Student: The target is the flagellar protein FliT from Burkholderiales: MKTWTDDQLADYETALETIGNVIAIASRDIAEEREKSQPDARLIDELLELQKQLNCERRNLRIEDKTAVRKAIEIYGRIVRSGELN

The starting binder is a nanobody: QVQLQESGGGLVQAGGSLRLSCAASGHTDSIFVVGWFRQAPGKEREFVGAINFVRRTTSYADSVKDRFTISRDNAKNTVYLEMNNLKPEDTAVYYCAASDKVIIRLGDEGLWNYWGQGTQVTVSS

A model of the two together, with the target as the first chain:
């Protein structure tokens, strides 16, 4: 018996992918910062903490929590579209 | 496209408390960090504290740590600065500022996209 609509599944998968894309942007920014002659260690730490938070959020996101799924798409979608964390 | 309005300033005796409000209107969905700055007469504007909506963290300047608290009422698009144990050196115009970036160098004023007009806080002996 199907417990989810096709739209719910699509939104859930979009939310997981969108969170993953923000994590990837942070990885790019960390790598770029580490290549500088004087890397900003505070910035790197903030990016690493953001990644830790997002990994936890992605792992804990449940398909039945429609509000959390919608908010993840909305908030993180904006970040992905800009491509910028800083 | 985003407007910030501070309120709650005034005159208070040393040791007292005030709560400032920063109400946001307009295209507020794009705001990820709200911060507070202050400028005392004859001094450069300085960072006070900030709240990051994405990371769910707060940060404070050392001079106000443990006395000031920043919080948010999501339903009202309002950020508060609760100031306790106020001292005469806290006398300043207080500004709220907002950023559309998740990670910013908090003390770099150029990285904040939107600014309020400020509210005066005066702490008397």
């Amino acid at each position: 018996m199907k417990t989810w609509t096709d739209d719910q599944l699509a939104d859930y998968e979009t939310a997981l992918e969108t969170i993953g894309n923000v994590i990837a942007i942070a990885s790019r920014d960390i790598a770029e910062e580490r290549e500088k002659s004087q890397p900003d260690a505070r910035l790197i730490d903030e990016l690493l903490e953001l990644q830790k938070q997002l990994n936890c959020e992605r792992r804990n996101l449940r398909i039945e929590d429609k509000t959390a799924v919608r908010k993840a798409i909305e908030i993180y979608g904006r970040i992905v579209r800009s491509g910028e964390l800083n | 496209q985003v407007q910030l309005q501070e309120s709650g300033g005034g005159l208070v005796q040393a040791g007292g408390s005030l709560r400032l409000s920063c109400a946001a209107s307009g295209h507020t969905d794009s705001i990820f960090v709200v911060g507070w700055f202050r400028q005392a007469p004859g001094k450069e504007r300085e960072f006070v504290g900030a709240i990051n909506f994405v990371r769910r963290t707060t940060s404070y300047a050392d001079s106000v740590k443990d006395r000031f608290t920043i919080s948010r009422d999501n339903a009202k698009n309002t950020v508060y600065l609760e100031m306790n144990n106020l001292k005469p050196e806290d006398t300043a115009v207080y500004y709220c500022a907002a950023s559309d970036k998740v990670i910013i160098r908090l003390g770099d004023e150029g990285l904040w996209n939107y600014w309020g007009q400020g509210t005066q806080v005066t702490v008397s002996s």

Where do they meet?

Tutor: On target helices and nearby loop residues. The binder's CDR1 meets target R78 and I79, CDR2 faces the acidic stretch from target E46 to E57, and CDR3 pairs its backbone with target L85. Numbering is sequential along each chain, not an antibody scheme. Every structure and effect on binding here is a computed prediction, not a measurement.

Student: Binder L111, in CDR3, has no steady target contact. L111R is predicted to impair recognition. True?

Tutor: Not true; predicted recognition improves, and this design becomes the parent. R111 makes no steady contact either, so the contacts don't explain the gain.

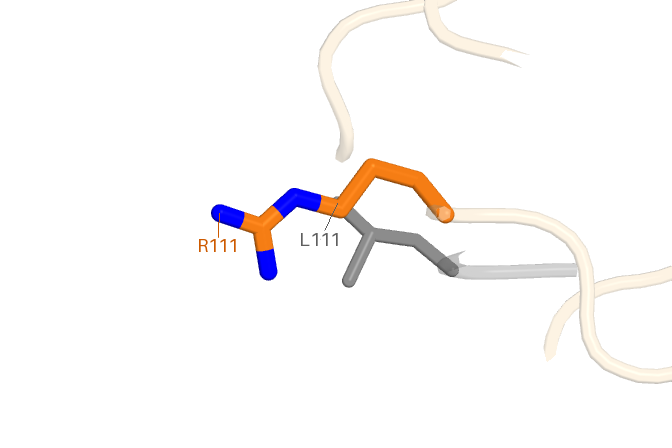
L111R, with the old side chain gray and the new one orange; target residues, blue in close-ups, are too distant to appear. Only one of the repeated predictions is pictured each time, with dashes for its possible hydrogen bonds; the text follows the consensus of the predictions, so the two can differ.

Student: In CDR3, V102 rests against target I79 and L85 and pairs backbones with the latter. Is the V102A design predicted to bind more strongly than the parent?

Tutor: No, far more weakly. A102 holds no steady contact, the pose shifts, and binder R56 loses its salt bridge to target E57. Valine's branched side chain probably anchors the loop on this hydrophobic patch.

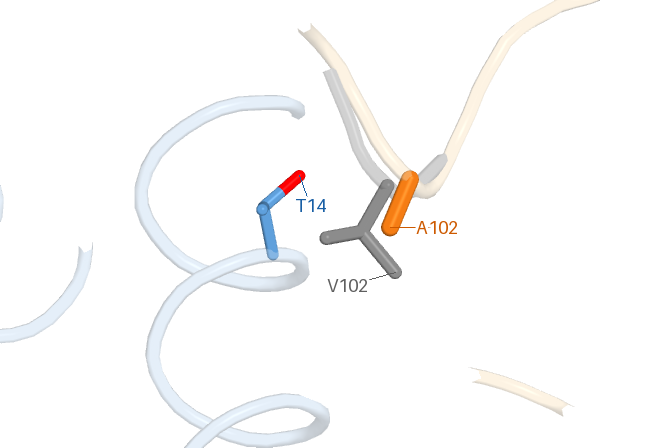
V102A near target T14, with the old binder laid onto the new pose.

Student: In CDR2, R55 lies against target E49 and L50 and hydrogen-bonds to Q53, while binder T57 has no steady contact. Is R55L with T57K a predicted improvement?

Tutor: No, a step backward. L55 touches only target L50, and K57 forms a salt bridge with target E46. That bridge may not repay the lost arginine contacts, though this design cannot separate the replacements.

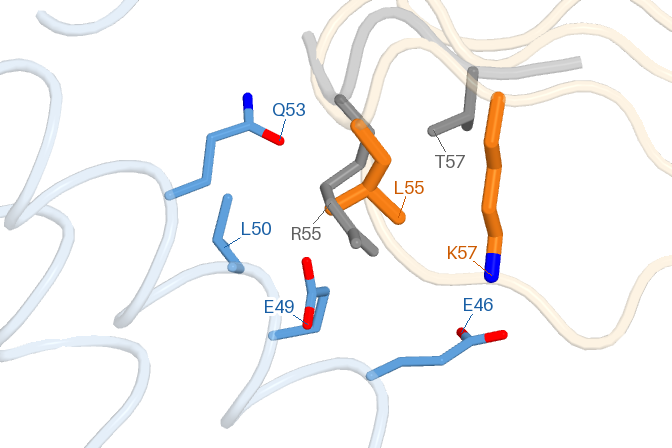
R55L and T57K with target E46, E49, L50 and Q53.

Student: F32, in CDR1, touches target I79. I103, in CDR3, nestles among target L43, E46, L47 and L85, pairing backbones with L85. Would F32I with I103T help or hurt the modelled interaction?

Tutor: Hurt, badly. No reliable pose emerges. Both replacements reduce hydrophobic bulk, a plausible cause, but neither can be singled out.

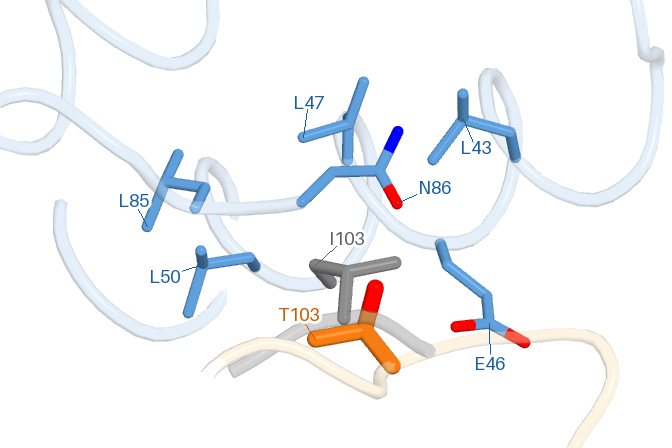
I103T laid onto the parent's pose, near target L43, E46, L47 and L85.

Student: D29, in CDR1, leans on target R78 and makes a backbone hydrogen bond with it. Binder R55 meets target E49, L50 and Q53. Is D29Q with R55N expected to be worse at binding?

Tutor: Yes, far worse. Q29 lets go of the target, while N55 still touches target E49 and L50 and hydrogen-bonds to the E46 backbone. Despite new packing nearby, binder V54 and R56 lose their polar links to target Q53 and E57, which may account for the drop.

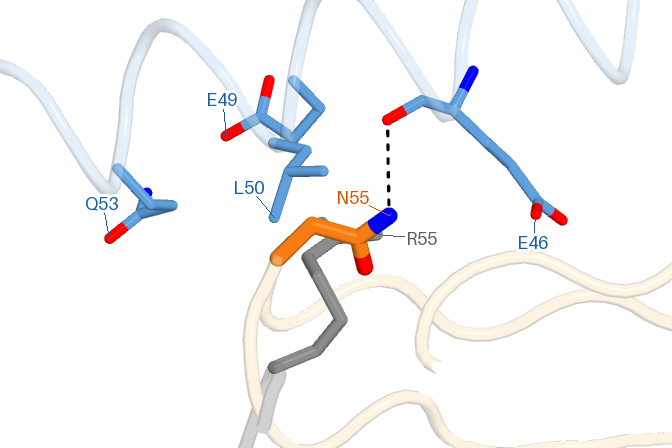
R55N with target E46, E49, L50 and Q53.

Student: V54, in CDR2, touches target I79 and has a backbone hydrogen bond to Q53. K101, in CDR3, lies along target E84, L85 and N86, salt-bridging E84. How would V54M with K101T change the interaction?

Tutor: They are predicted to weaken it. The pose shifts, M54 settles against target K71, A72 and I75, and T101 only grazes target L85 and N86. The longer methionine, the missing salt bridge or both could be responsible.

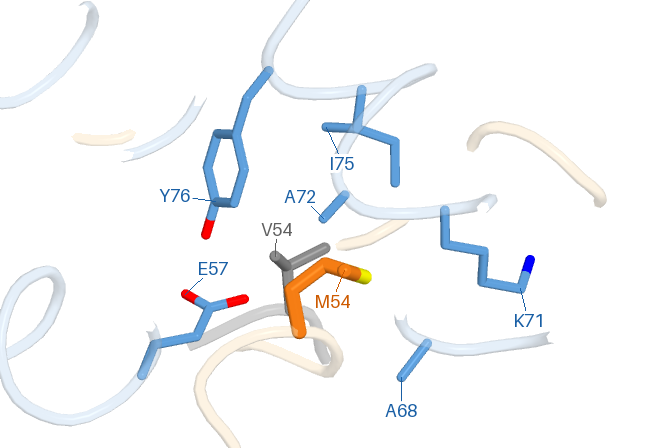
V54M near target K71, A72 and I75, with the old binder laid onto the new pose.

Student: Binder D29 contacts target R78, and binder V54 contacts target Q53 and I79. D29K with V54M would impair predicted recognition. True?

Tutor: True, and severely. Yet both backbone hydrogen bonds survive, K29 gains a salt bridge to target E74, and M54 fits against target L50, Y76 and I79. These contacts leave the loss unexplained.

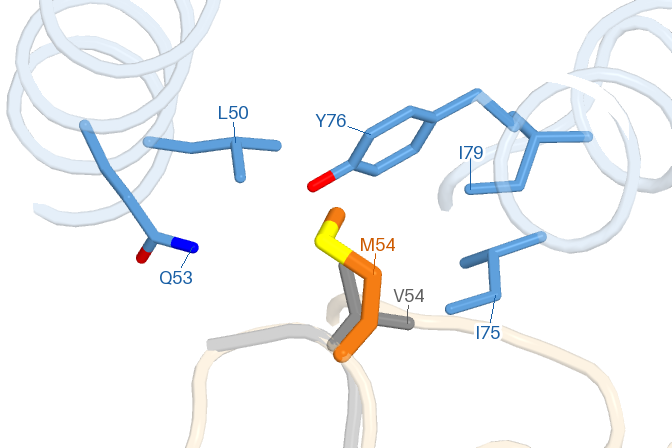
V54M with target L50, Q53, Y76 and I79.

Student: Take R55L alone, replacing the arginine beside target E49, L50 and Q53. Is this design a stronger binder in the predictions?

Tutor: No, much weaker. L55 keeps target L50 and has a backbone hydrogen bond to Q53, but loses E49, and binder V54 loses its own bond to target Q53. Leucine seems poorly suited to this acidic surface. The milder loss alongside T57K suggests that the lysine partly compensates.

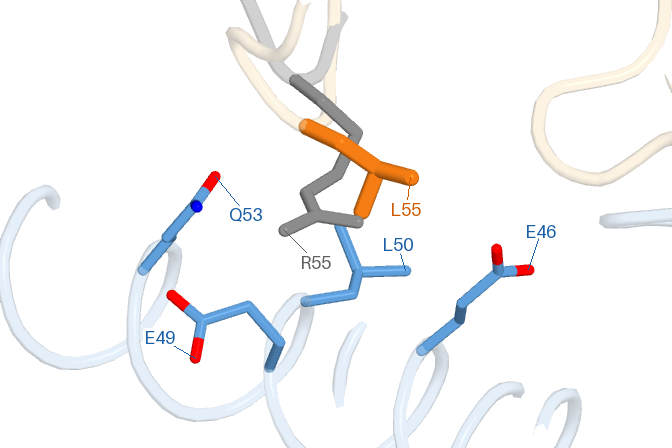
R55L with target E46, E49, L50 and Q53.

Student: Binder I103 sits among target L43, E46, L47 and L85. Is I103R predicted to improve on the parent?

Tutor: No, it is a large step backward, with no dependable pose. A long, charged side chain is probably hard to bury among leucines, even with a glutamate nearby.

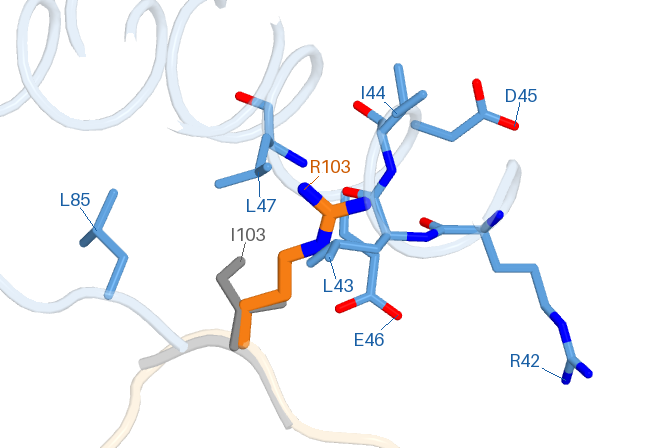
I103R laid onto the parent's pose, near target L43, E46, L47 and L85.

Student: Would I103L, among those same target residues, help or hurt?

Tutor: Neither, really; predicted binding is about the same, and the parent stays. L103 touches target L47 and L85 and preserves the backbone pairing. A hydrophobic side chain of equal size apparently serves, despite its different branching.

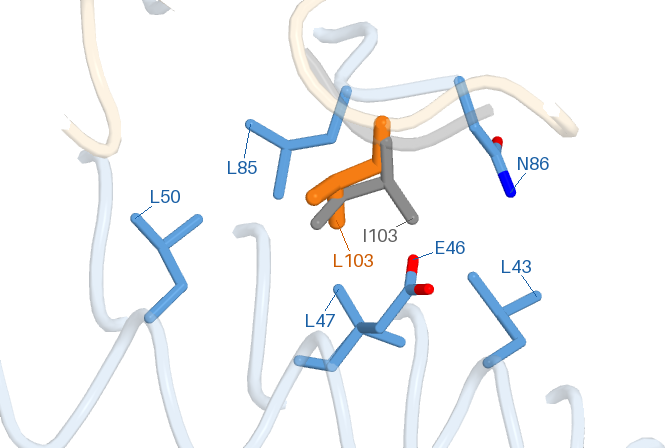
I103L with target L43, E46, L47 and L85.

Student: Neither T57 in CDR2 nor G110 in CDR3 touches the target steadily. Is T57K with G110K predicted to bind worse than the parent?

Tutor: No, better, and both join L111R in the new parent. K57 only brushes target E49, and K110 has no steady contact. Binder R55, however, leaves target L50 and forms salt bridges with E46 and E49. Extra positive charge may suit this acidic face, but neither lysine can take the credit alone.

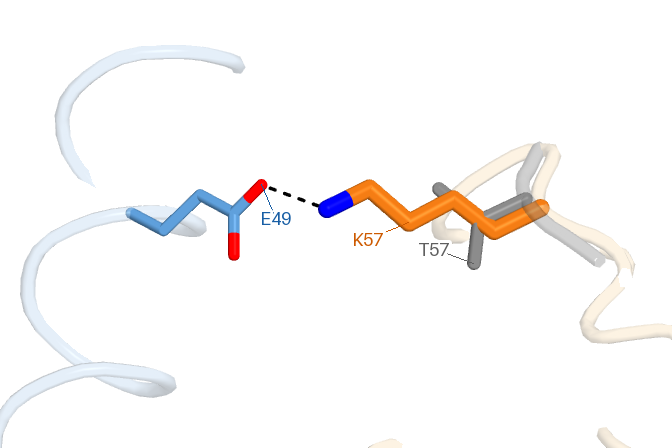
T57K with target E49.

Student: With binder R55 now bridging target E46 and E49, how would R55L change the interaction?

Tutor: It is predicted to weaken it greatly. L55 touches only target L50. An uncharged side chain cannot make those salt bridges, and the added lysines apparently cannot stand in for them.

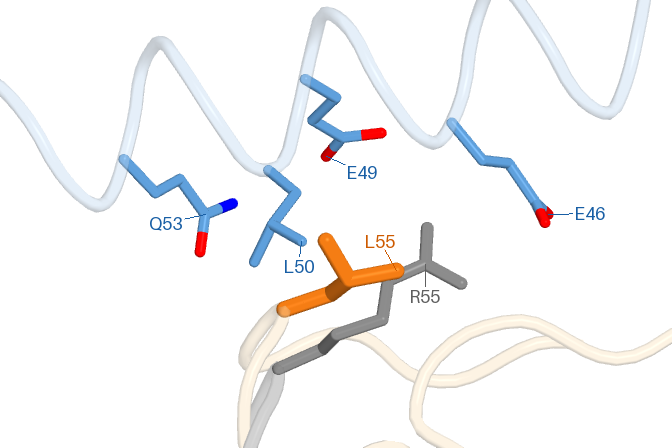
R55L with target E46, E49, L50 and Q53.

Student: Binder F32 rests on target I79, and binder R55 pairs with target E46 and E49. F32Y with R55H is expected to impair recognition. True?

Tutor: True, greatly, and the pose becomes uncertain. Histidine is shorter than arginine and mostly neutral, while tyrosine adds a hydroxyl at a hydrophobic contact. Either could contribute.

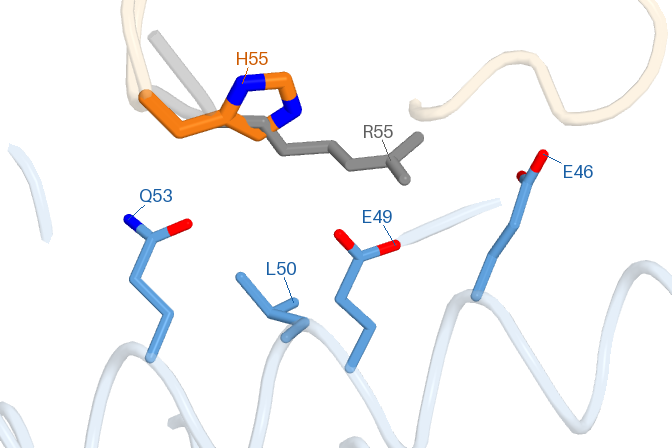
R55H laid onto the parent's pose, near target E46, E49, L50 and Q53.

Student: R56, in CDR2, forms a salt bridge with target E57. Is the R56Y design predicted to be a stronger binder?

Tutor: No, about equivalent, so the parent keeps arginine. Y56 lies against target Q53 instead, and that packing may offset the lost bridge.

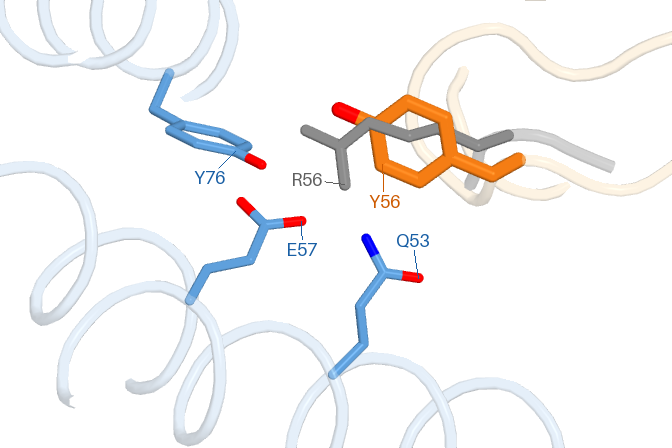
R56Y with target Q53, E57 and Y76.

Student: S30, in CDR1, just skims target R78. Is S30N a predicted improvement?

Tutor: No, roughly equal, and it is not carried forward. N30 makes the same glancing contact, so exchanging small polar side chains here probably matters little.

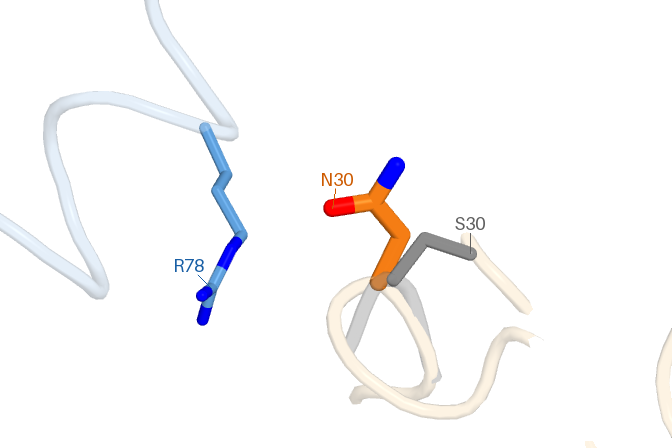
S30N with target R78.

Student: In this parent, I103 contacts target E46 and L47 and pairs backbones with L85. Would I103G help or hurt predicted binding?

Tutor: Hurt, by a lot. G103 keeps the backbone bond but loses the packing, although binder R105 gains some against target D40. Since leucine is tolerated and arginine is not, hydrophobic bulk seems to be what counts. Glycine may also loosen the loop.

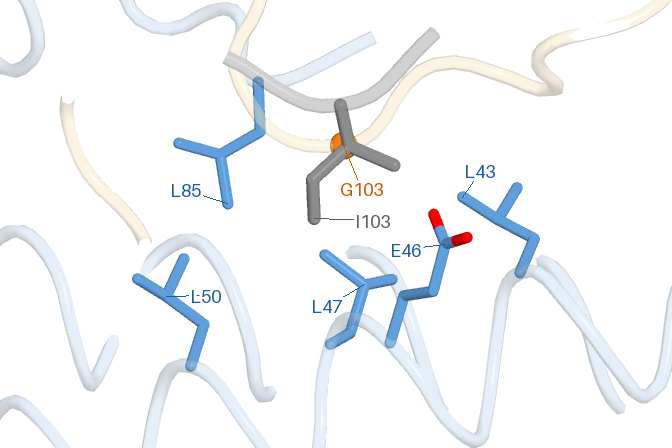
I103G with target L43, E46, L47 and L85.

Student: R55V replaces the arginine paired with target E46 and E49. Is that design worse at binding in the predictions?

Tutor: Yes, far worse. V55 sits against target E49 and L50 without salt bridges, and binder V54 and R56 lose their links to target Q53 and E57. New hydrophobic contacts elsewhere apparently cannot replace that polar network.

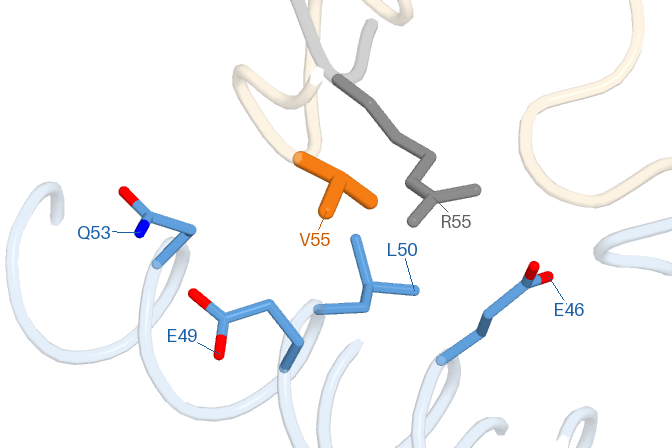
R55V with target E46, E49, L50 and Q53.

Student: Which design is best overall?

Tutor: The one carrying T57K, G110K and L111R. It is predicted to bind far better than the start, with a confidently modelled interface. Its sequence is: QVQLQESGGGLVQAGGSLRLSCAASGHTDSIFVVGWFRQAPGKEREFVGAINFVRRKTSYADSVKDRFTISRDNAKNTVYLEMNNLKPEDTAVYYCAASDKVIIRLGDEKRWNYWGQGTQVTVSS

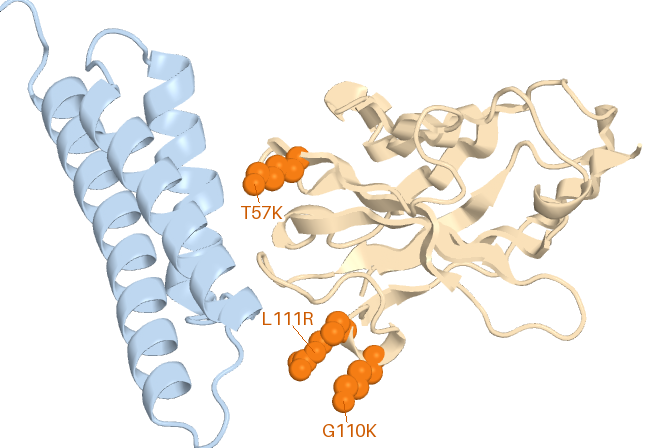
The whole final complex, with the target pale blue, the binder pale orange and the side chains that differ from the start as orange spheres.

Student: What does this target want from a binder?

Tutor: The predictions favor a hydrophobic CDR3 anchor beside a positively charged CDR2. Binder V102 covers target I79 and L85, isoleucine or leucine at binder position 103 meets target L47, and both positions pair backbones with target L85. Binder position 55 favors arginine, probably for its reach and charge toward target E46 and E49. The gains come with added positive residues outside the main contacts, though the mechanism is uncertain.

The predictions also favor keeping binder D29, F32, V54 and K101, with less certainty because each changes only in paired replacements. Binder position 30 tolerates asparagine, and 56 tolerates tyrosine. They argue against shrinking the side chains at 102 or 103, putting arginine at 103, or trading R55 for a shorter, neutral residue.